Our starting design is a 91-residue minibinder that lays two helices against its target, a bacterial septum formation initiator family protein.

Target sequence: MAEDPMEDAVTIEKLLGRKPQGKYEVAVRRVDGTPRVIKNAPFLDDGTPMPTTYWLVDPEDRLRISRLESTGAIDEAETEIGLDRLNESHLHYEEERNKAIGKDHKGPRPSGGVGGTRRGIKCLHAHYAWFLAGGNDPVGVWIENRLKIDKEINKWTQL

Starting design: MKKKAKASITDDGKKVDVKLDGNLLTVTLTDGDKVDTFTKDVSKGGYAMVMEQAENQSSHFDLDAFEDYVAHLIYEKFDLPVPIDNLEEEN

Backbone model:
Amino acid sequence: MAEDPMEDAVTIEKLLGRKPQGKYEVAVRRVDGTPRVIKNAPFLDDGTPMPTTYWLVDPEDRLRISRLESTGAIDEAETEIGLDRLNESHLHYEEERNKAIGKDHKGPRPSGGVGGTRRGIKCLHAHYAWFLAGGNDPVGVWIENRLKIDKEINKWTQL
Amino acid sequence: MKKKAKASITDDGKKVDVKLDGNLLTVTLTDGDKVDTFTKDVSKGGYAMVMEQAENQSSHFDLDAFEDYVAHLIYEKFDLPVPIDNLEEEN
């Protein structure tokens, strides 16, 4: 049921609030089978370049990441990780996305790294989505560690 | 607040002028004596989806994604595979 393509499409439309305009597949699921991350084709159905390969669709994850961003986490992560490592991560992301583009493709491609970023960190959601899908991203590791710390704090304050 | 951006690119003797004013994109190809122009409402279609994603996961106008979109439109309309990497946002 959770792996039924028709049910996935209905669920993802609800999670996004709109019907996706490109091809995708579910890359990560919650234990109950609900989609967490989708992997987008590098082009939408109308040919529009789609730079964001991994899209975080789980509302709980999106809320946790948005809360993390509100604490100044983008600047903190940039400082701790450094621009050289971030640039390497963006090049790897771009390389992976380009492998999904047919070698016969003759038009412009989506450019930039994670979420189309050319330098630094644009958005933690895109990094976390890639990390959850198995991407080797220092930003994703950084986010996961911060979310684990927050979970431990909440566990103790509720007890 | 209305978006404004422009670029001018020359490739193989052809000049492409790009102008965004709010949601109206205007692209002009000049090829010798031939002048060809199209407009596009960027509040609709694929670019609108890319911008909605950016707004949901970032507060920034995604100029880089817009450059990719414009390059796609130029290729689609004029069969001209020029990259757009010099779009300048105006205040």

The binder's first helix runs past the target's R18, W55 and H125. Its second lies across two target loops, one around T48 and one stretching from K106 to R118. Every structure and binding outcome we will see is computed, and none has been measured.

## Mutant 1

We begin with Q57W+D68Q+H72S+V82I. The binder's Q57 rests on target H125, D68 hydrogen-bonds to target S111, H72 bonds to the backbone of target G47, and V82 has no steady partner.

These swaps are predicted to make binding far worse, so we keep the starting design. No reliable pose emerges. Disturbing both bonding sites on the second helix may be the cost, but we cannot separate the swaps.

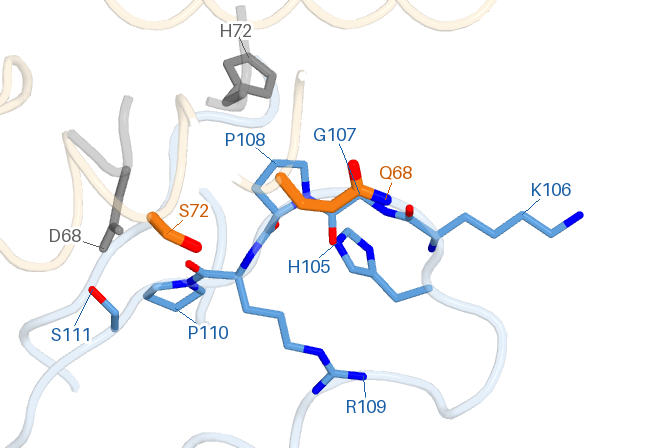
D68Q and H72S, overlaid on the earlier pose near target K106 to S111, with old side chains gray, new ones orange and target residues blue. Only one of the repeated predictions is pictured each time, with dashes for its possible hydrogen bonds; a bond that most other predictions lack is treated as absent in the text.

## Mutant 2

Next is Q53N+Q57S+H72N+Y75K. The binder's Q53 touches target T52 and W55, Q57 meets target H125, H72 covers target G47 to P49, and Y75 covers target K106 to P108.

Predicted binding is severely impaired, and we discard the mutant. Its placement is uncertain, though shorter side chains and lost rings would plausibly leave less surface to pack with.

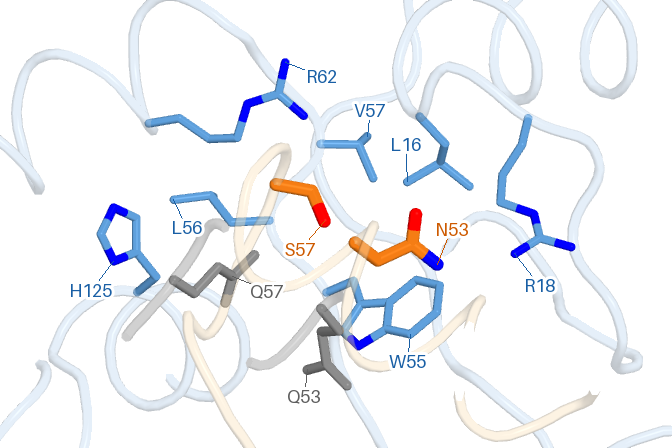
Q53N and Q57S near target W55, L56, R62 and H125.

## Mutant 3

Now consider M49V+Y69F. The binder's M49 reaches among target P20, Q21, L44 and W55, while its Y69 leans on target T48.

If the binder takes on this pair, its engagement will likely be much weaker, so neither swap stays. There is no trustworthy pose to inspect. Valine may be too short for methionine's site, or the tyrosine hydroxyl may matter.

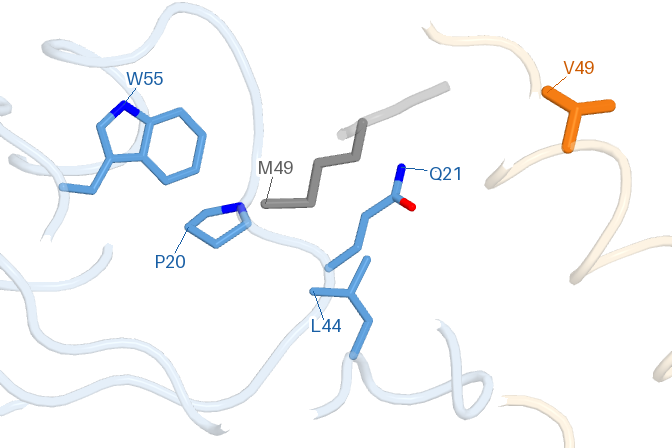
M49V, overlaid on the earlier pose beside target P20, Q21, L44 and W55.

## Mutant 4

In G45I+G46A+D64S, both binder glycines graze target Q21, and G46 also skims target L44, D46 and T48. The binder's D64 forms a salt bridge with target R118.

When these swaps enter the starting design, predicted binding declines, and we drop them. S64 bonds to the backbone of target G116 instead, and neither glycine replacement finds a steady partner. The pose shifts: binder E55 gains a salt bridge to target R62, but binder M49 leaves target P20, Q21 and L44. Perhaps the glycines allow a closer approach.

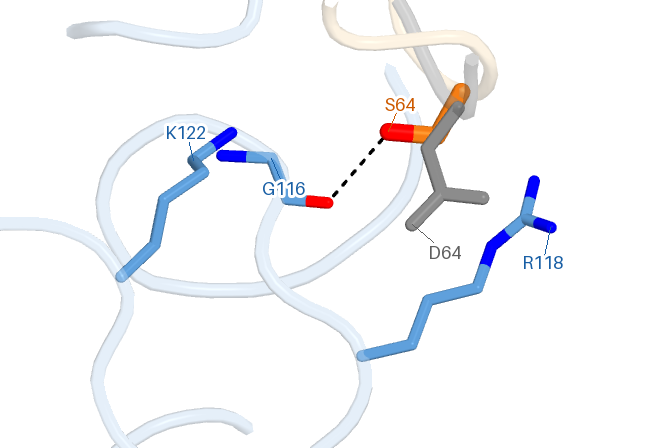
D64S with target G116, R118 and K122.

## Mutant 5

Take D68E+Y69F. The binder's D68 lies against target P49, P110 and S111, bonding to the last, and Y69 touches target T48.

Edited this way, the binder is expected to bind far less strongly, and the starting design stands. No dependable pose appears. Y69F has now featured in two poor mutants, which casts suspicion on losing the hydroxyl without proving anything.

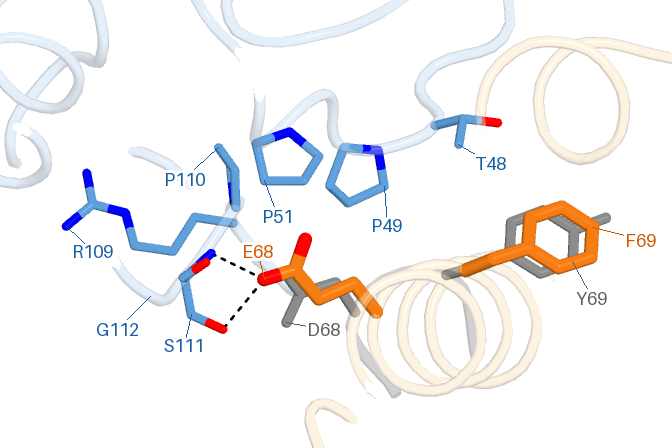
D68E and Y69F near target T48, P49, P110 and S111.

## Mutant 6

Then comes G45R+Q53D. The binder's G45 just brushes target Q21, and Q53 sits on target T52 and W55.

If I had to sum up the prediction in a word, it would be worse, so we pass. The pose is unresolved, but a short, charged aspartate seems an awkward neighbour for a tryptophan ring.

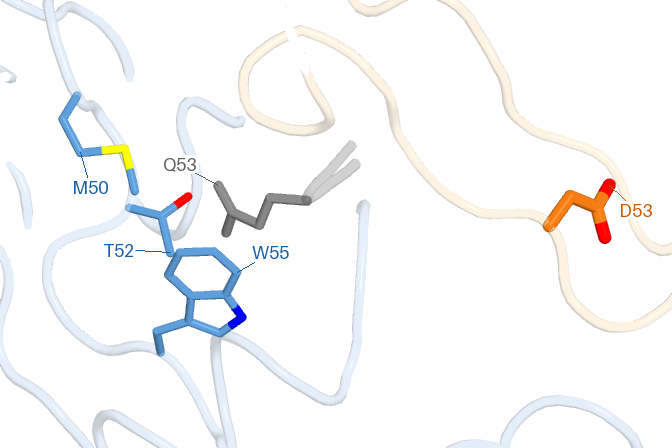
Q53D, overlaid on the earlier pose beside target M50, T52 and W55.

## Mutant 7

Y47W+P81K works at the margins. The binder's Y47 only grazes target T48, and its P81, in a loop, has no lasting contact.

The pair is predicted to make the binder bind better, giving us a new best design so far. W47 still only grazes target T48, and binder H72 stops packing there, but K81 hydrogen-bonds to the backbone of target K106. Lysine offers reach and a donor that proline lacks, which may explain the gain.

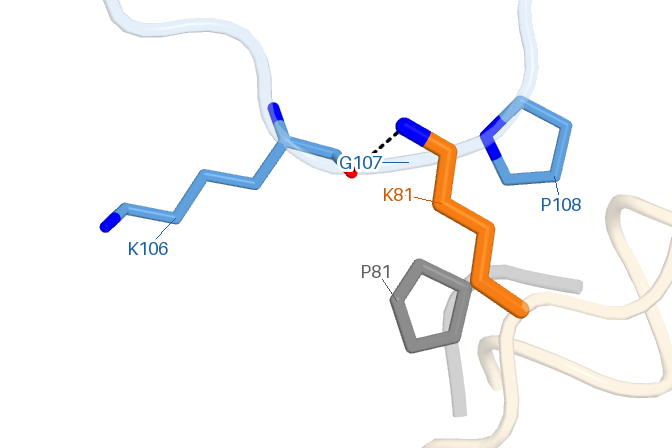
P81K beside target K106, G107 and P108.

## Mutant 8

On that design we try E52Y+Q53M+H72F+P83K. The binder's E52 pairs with target R18, Q53 touches target W55, H72 bonds to target G47 and packs on target P49, and P83 has no regular partner.

Predicted binding is improved, and all four swaps carry forward. Y52 packs against target L16 and R18 and bonds to the L16 backbone. M53 spans target M50 and W55, F72 covers target G47 to P49, and K83 stays unengaged. Broader nonpolar packing appears to outweigh a lost salt bridge and hydrogen bond, though the credit is shared.

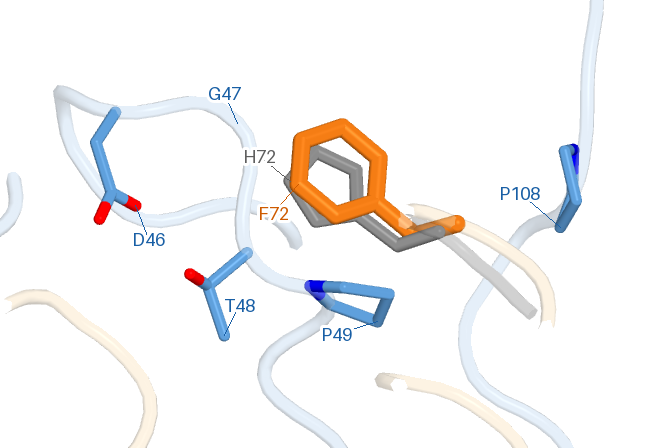
H72F against target G47, T48 and P49.

## Mutant 9

Here is S58N+A65V+E76R. The binder's S58 brushes target K122, A65 scarcely reaches target P51, and E76 has no steady contact.

With these swaps, engagement will likely be enhanced, and this becomes the best design so far. N58 bonds to target E69, V65 packs between target P51 and G116, and R76 skims target D46. Binder M53 adds target T52, while binder D64 loses its salt bridge to target R118. Valine plausibly fills space that alanine leaves empty.

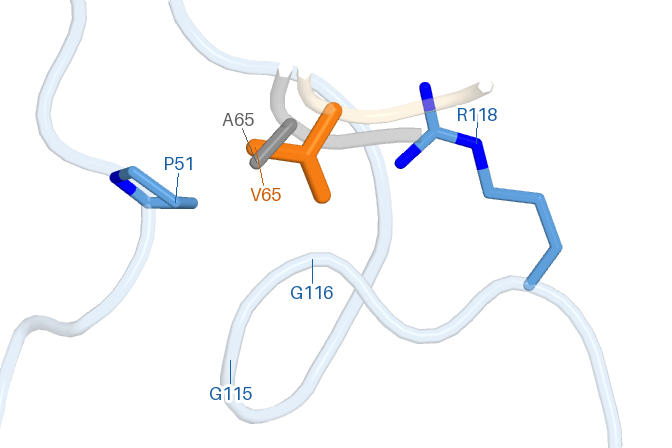
A65V among target P51, G115, G116 and R118.

## Mutant 10

We turn to D64Y+D68E. The binder's D64 touches target R118 and bonds to it through the backbone. D68 bonds to target S111 and now forms a salt bridge with target R118.

When the pair enters the best design so far, predicted binding improves, and we keep both. Y64 spreads across target S111, G112 and G116 to R118, bonding to the T117 backbone, while E68 retains the S111 bonds and the salt bridge. Binder N56 and Q57 gain bonds to target W55 and A126, though binder K81 loses its bond.

Glycine-rich loops expose their backbone, which probably suits a flat ring. And since D68E also appeared in mutant 5, its effect may depend on its company.

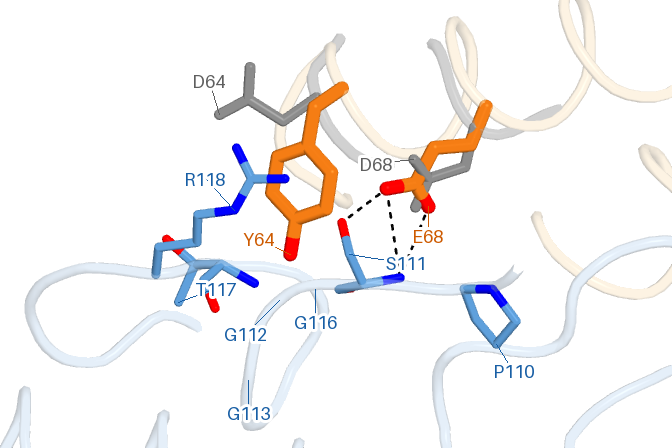
D64Y and D68E along target P110 to G113 and G116 to R118.

## Mutant 11

Next we have Q57L+S59D+F72Y. The binder's Q57 packs on target W55, C123 and H125 and bonds to the target's A126 backbone. S59 touches target C123, and F72 covers target G47 to P49.

So edited, the binder is expected to bind less strongly, and we set it aside. D59 adds target G115, and Y72 bonds to the backbone of target D46. But L57 loses target C123 and, lacking an amide, the A126 bond, which may outweigh those gains.

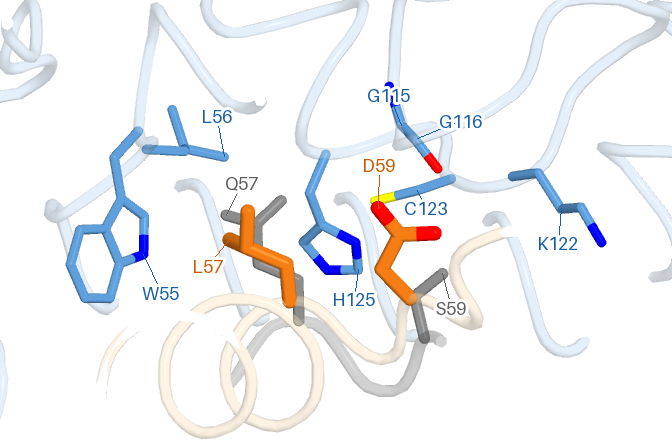
Q57L and S59D near target W55, G115, C123 and H125.

## Mutant 12

G46H+Y64Q changes both helices. The binder's G46 lightly touches target Q21, L44, D46 and T48, while Y64 lies along the target loop from S111 to R118.

In a couple of words, the prediction is far worse, and neither swap survives. H46 packs on target L44 and bonds to target Q21 and D46, yet binder M49 loses target L44. Q64 keeps only a bond to target S111. Crowding at one site and lost coverage at the other could both contribute.

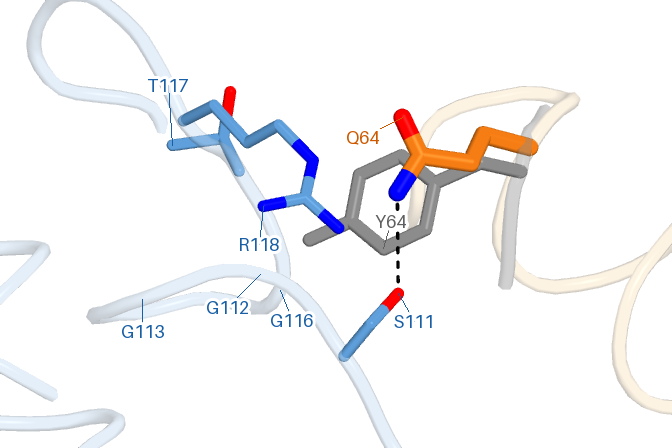
Y64Q beside target S111, G112 and G116 to R118.

## Mutant 13

Now take E68Q+A71L. The binder's E68 bonds to target S111 and pairs with target R118, and A71 sits against target P108.

These swaps are predicted to make binding much worse, so we leave them behind. We get no credible pose. Glutamine cannot form the salt bridge, and leucine may be too bulky beside the proline.

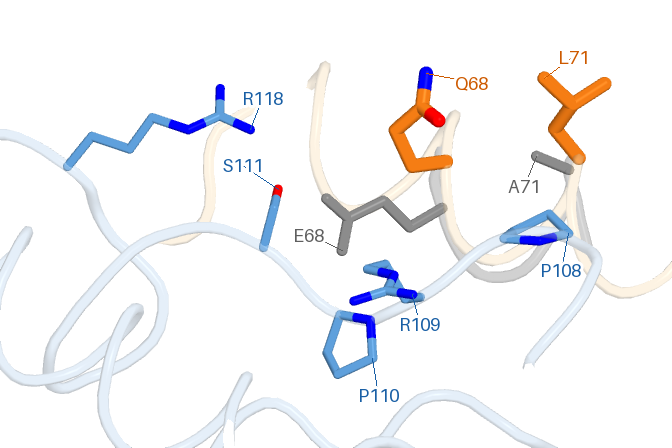
E68Q and A71L, overlaid on the earlier pose near target P108, S111 and R118.

## Mutant 14

In A48I+M53Q+D62L+Y64L, the binder's A48 grazes target R18, and M53 packs on target M50, T52 and W55. D62 bonds to target G116 and T117 and pairs with target K122, while Y64 covers the same loop.

Predicted binding is badly impaired, and the best design so far stands. With no reliable pose, we can only infer that leucines replace neither the aspartate's charge nor the tyrosine's broad face.

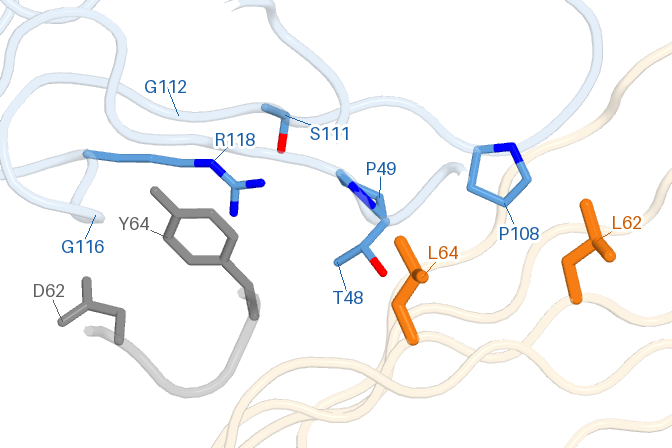
Y64L and D62L, overlaid on the earlier pose near target S111, G116 and R118.

## Mutant 15

Consider V50F+F72H. The binder's V50 touches target P51, and F72 lies over target G47 to P49.

If the binder adopts these, engagement will likely fall sharply, so we decline them. F50 adds target L44, T48 and M50, and H72 bonds to the backbone of target D46 and G47. Yet binder Y52 and N56 both leave target W55. The bulky F50 may be prying the first helix away.

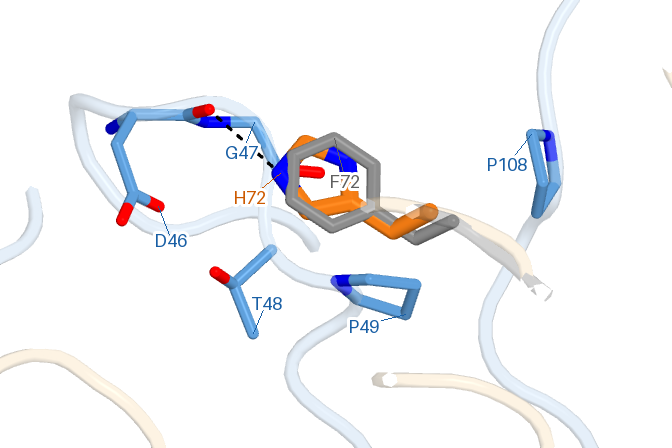
F72H beside target D46 to P49.

## Mutant 16

We come to M49L+Y64E. The binder's M49 contacts target R18, Q21, L44 and W55, and Y64 lines the target's glycine-rich loop.

When these swaps go in, predicted binding declines steeply, and we keep neither. L49 gains target P20 but loses target W55. E64 forms a salt bridge with target R118 but covers less of the loop, and binder E68 loses its own bridge and its bond to the target's S111 backbone. The two glutamates may be competing for one arginine.

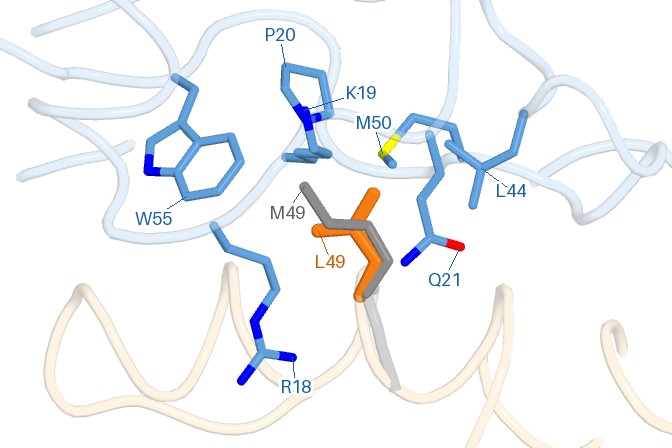
M49L among target R18, P20, Q21, L44 and W55.

## What this target wants

The best design overall is mutant 10, which includes the swaps from mutants 7, 8 and 9. It is predicted to bind far better than the start, with a confidently modelled interface.

Final design: MKKKAKASITDDGKKVDVKLDGNLLTVTLTDGDKVDTFTKDVSKGGWAMVMYMAENQNSHFDLYVFEEYVAFLIYRKFDLKVKIDNLEEEN

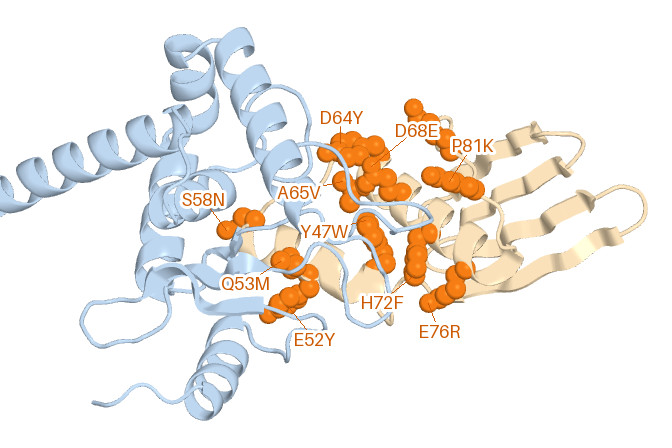
The final complex, with the target pale blue, the binder pale orange and side chains that differ from the start as orange spheres.

Because swaps always come in groups, the lessons for individual positions remain inferences. On the binder's first helix, the predictions favor surrounding target W55 with flexible methionines at 49 and 53, tyrosine at 52, and amides at 56 and 57 that can both pack and hydrogen-bond. They favor staying compact at binder positions 45, 46 and 50.

On the second helix, they favor rings laid against the target's loops: binder Y64 along the glycine-rich stretch, Y69 and F72 around target T48, and Y75 by target P108, with small V65 and A71 filling in. Binder D62 and E68 supply acids for target K122 and R118.

The predictions argue against neutralizing those acids, shortening the methionines, or giving up the ring at binder position 64. Above all, they caution against adding bulk for a new contact at the expense of the packing around target W55.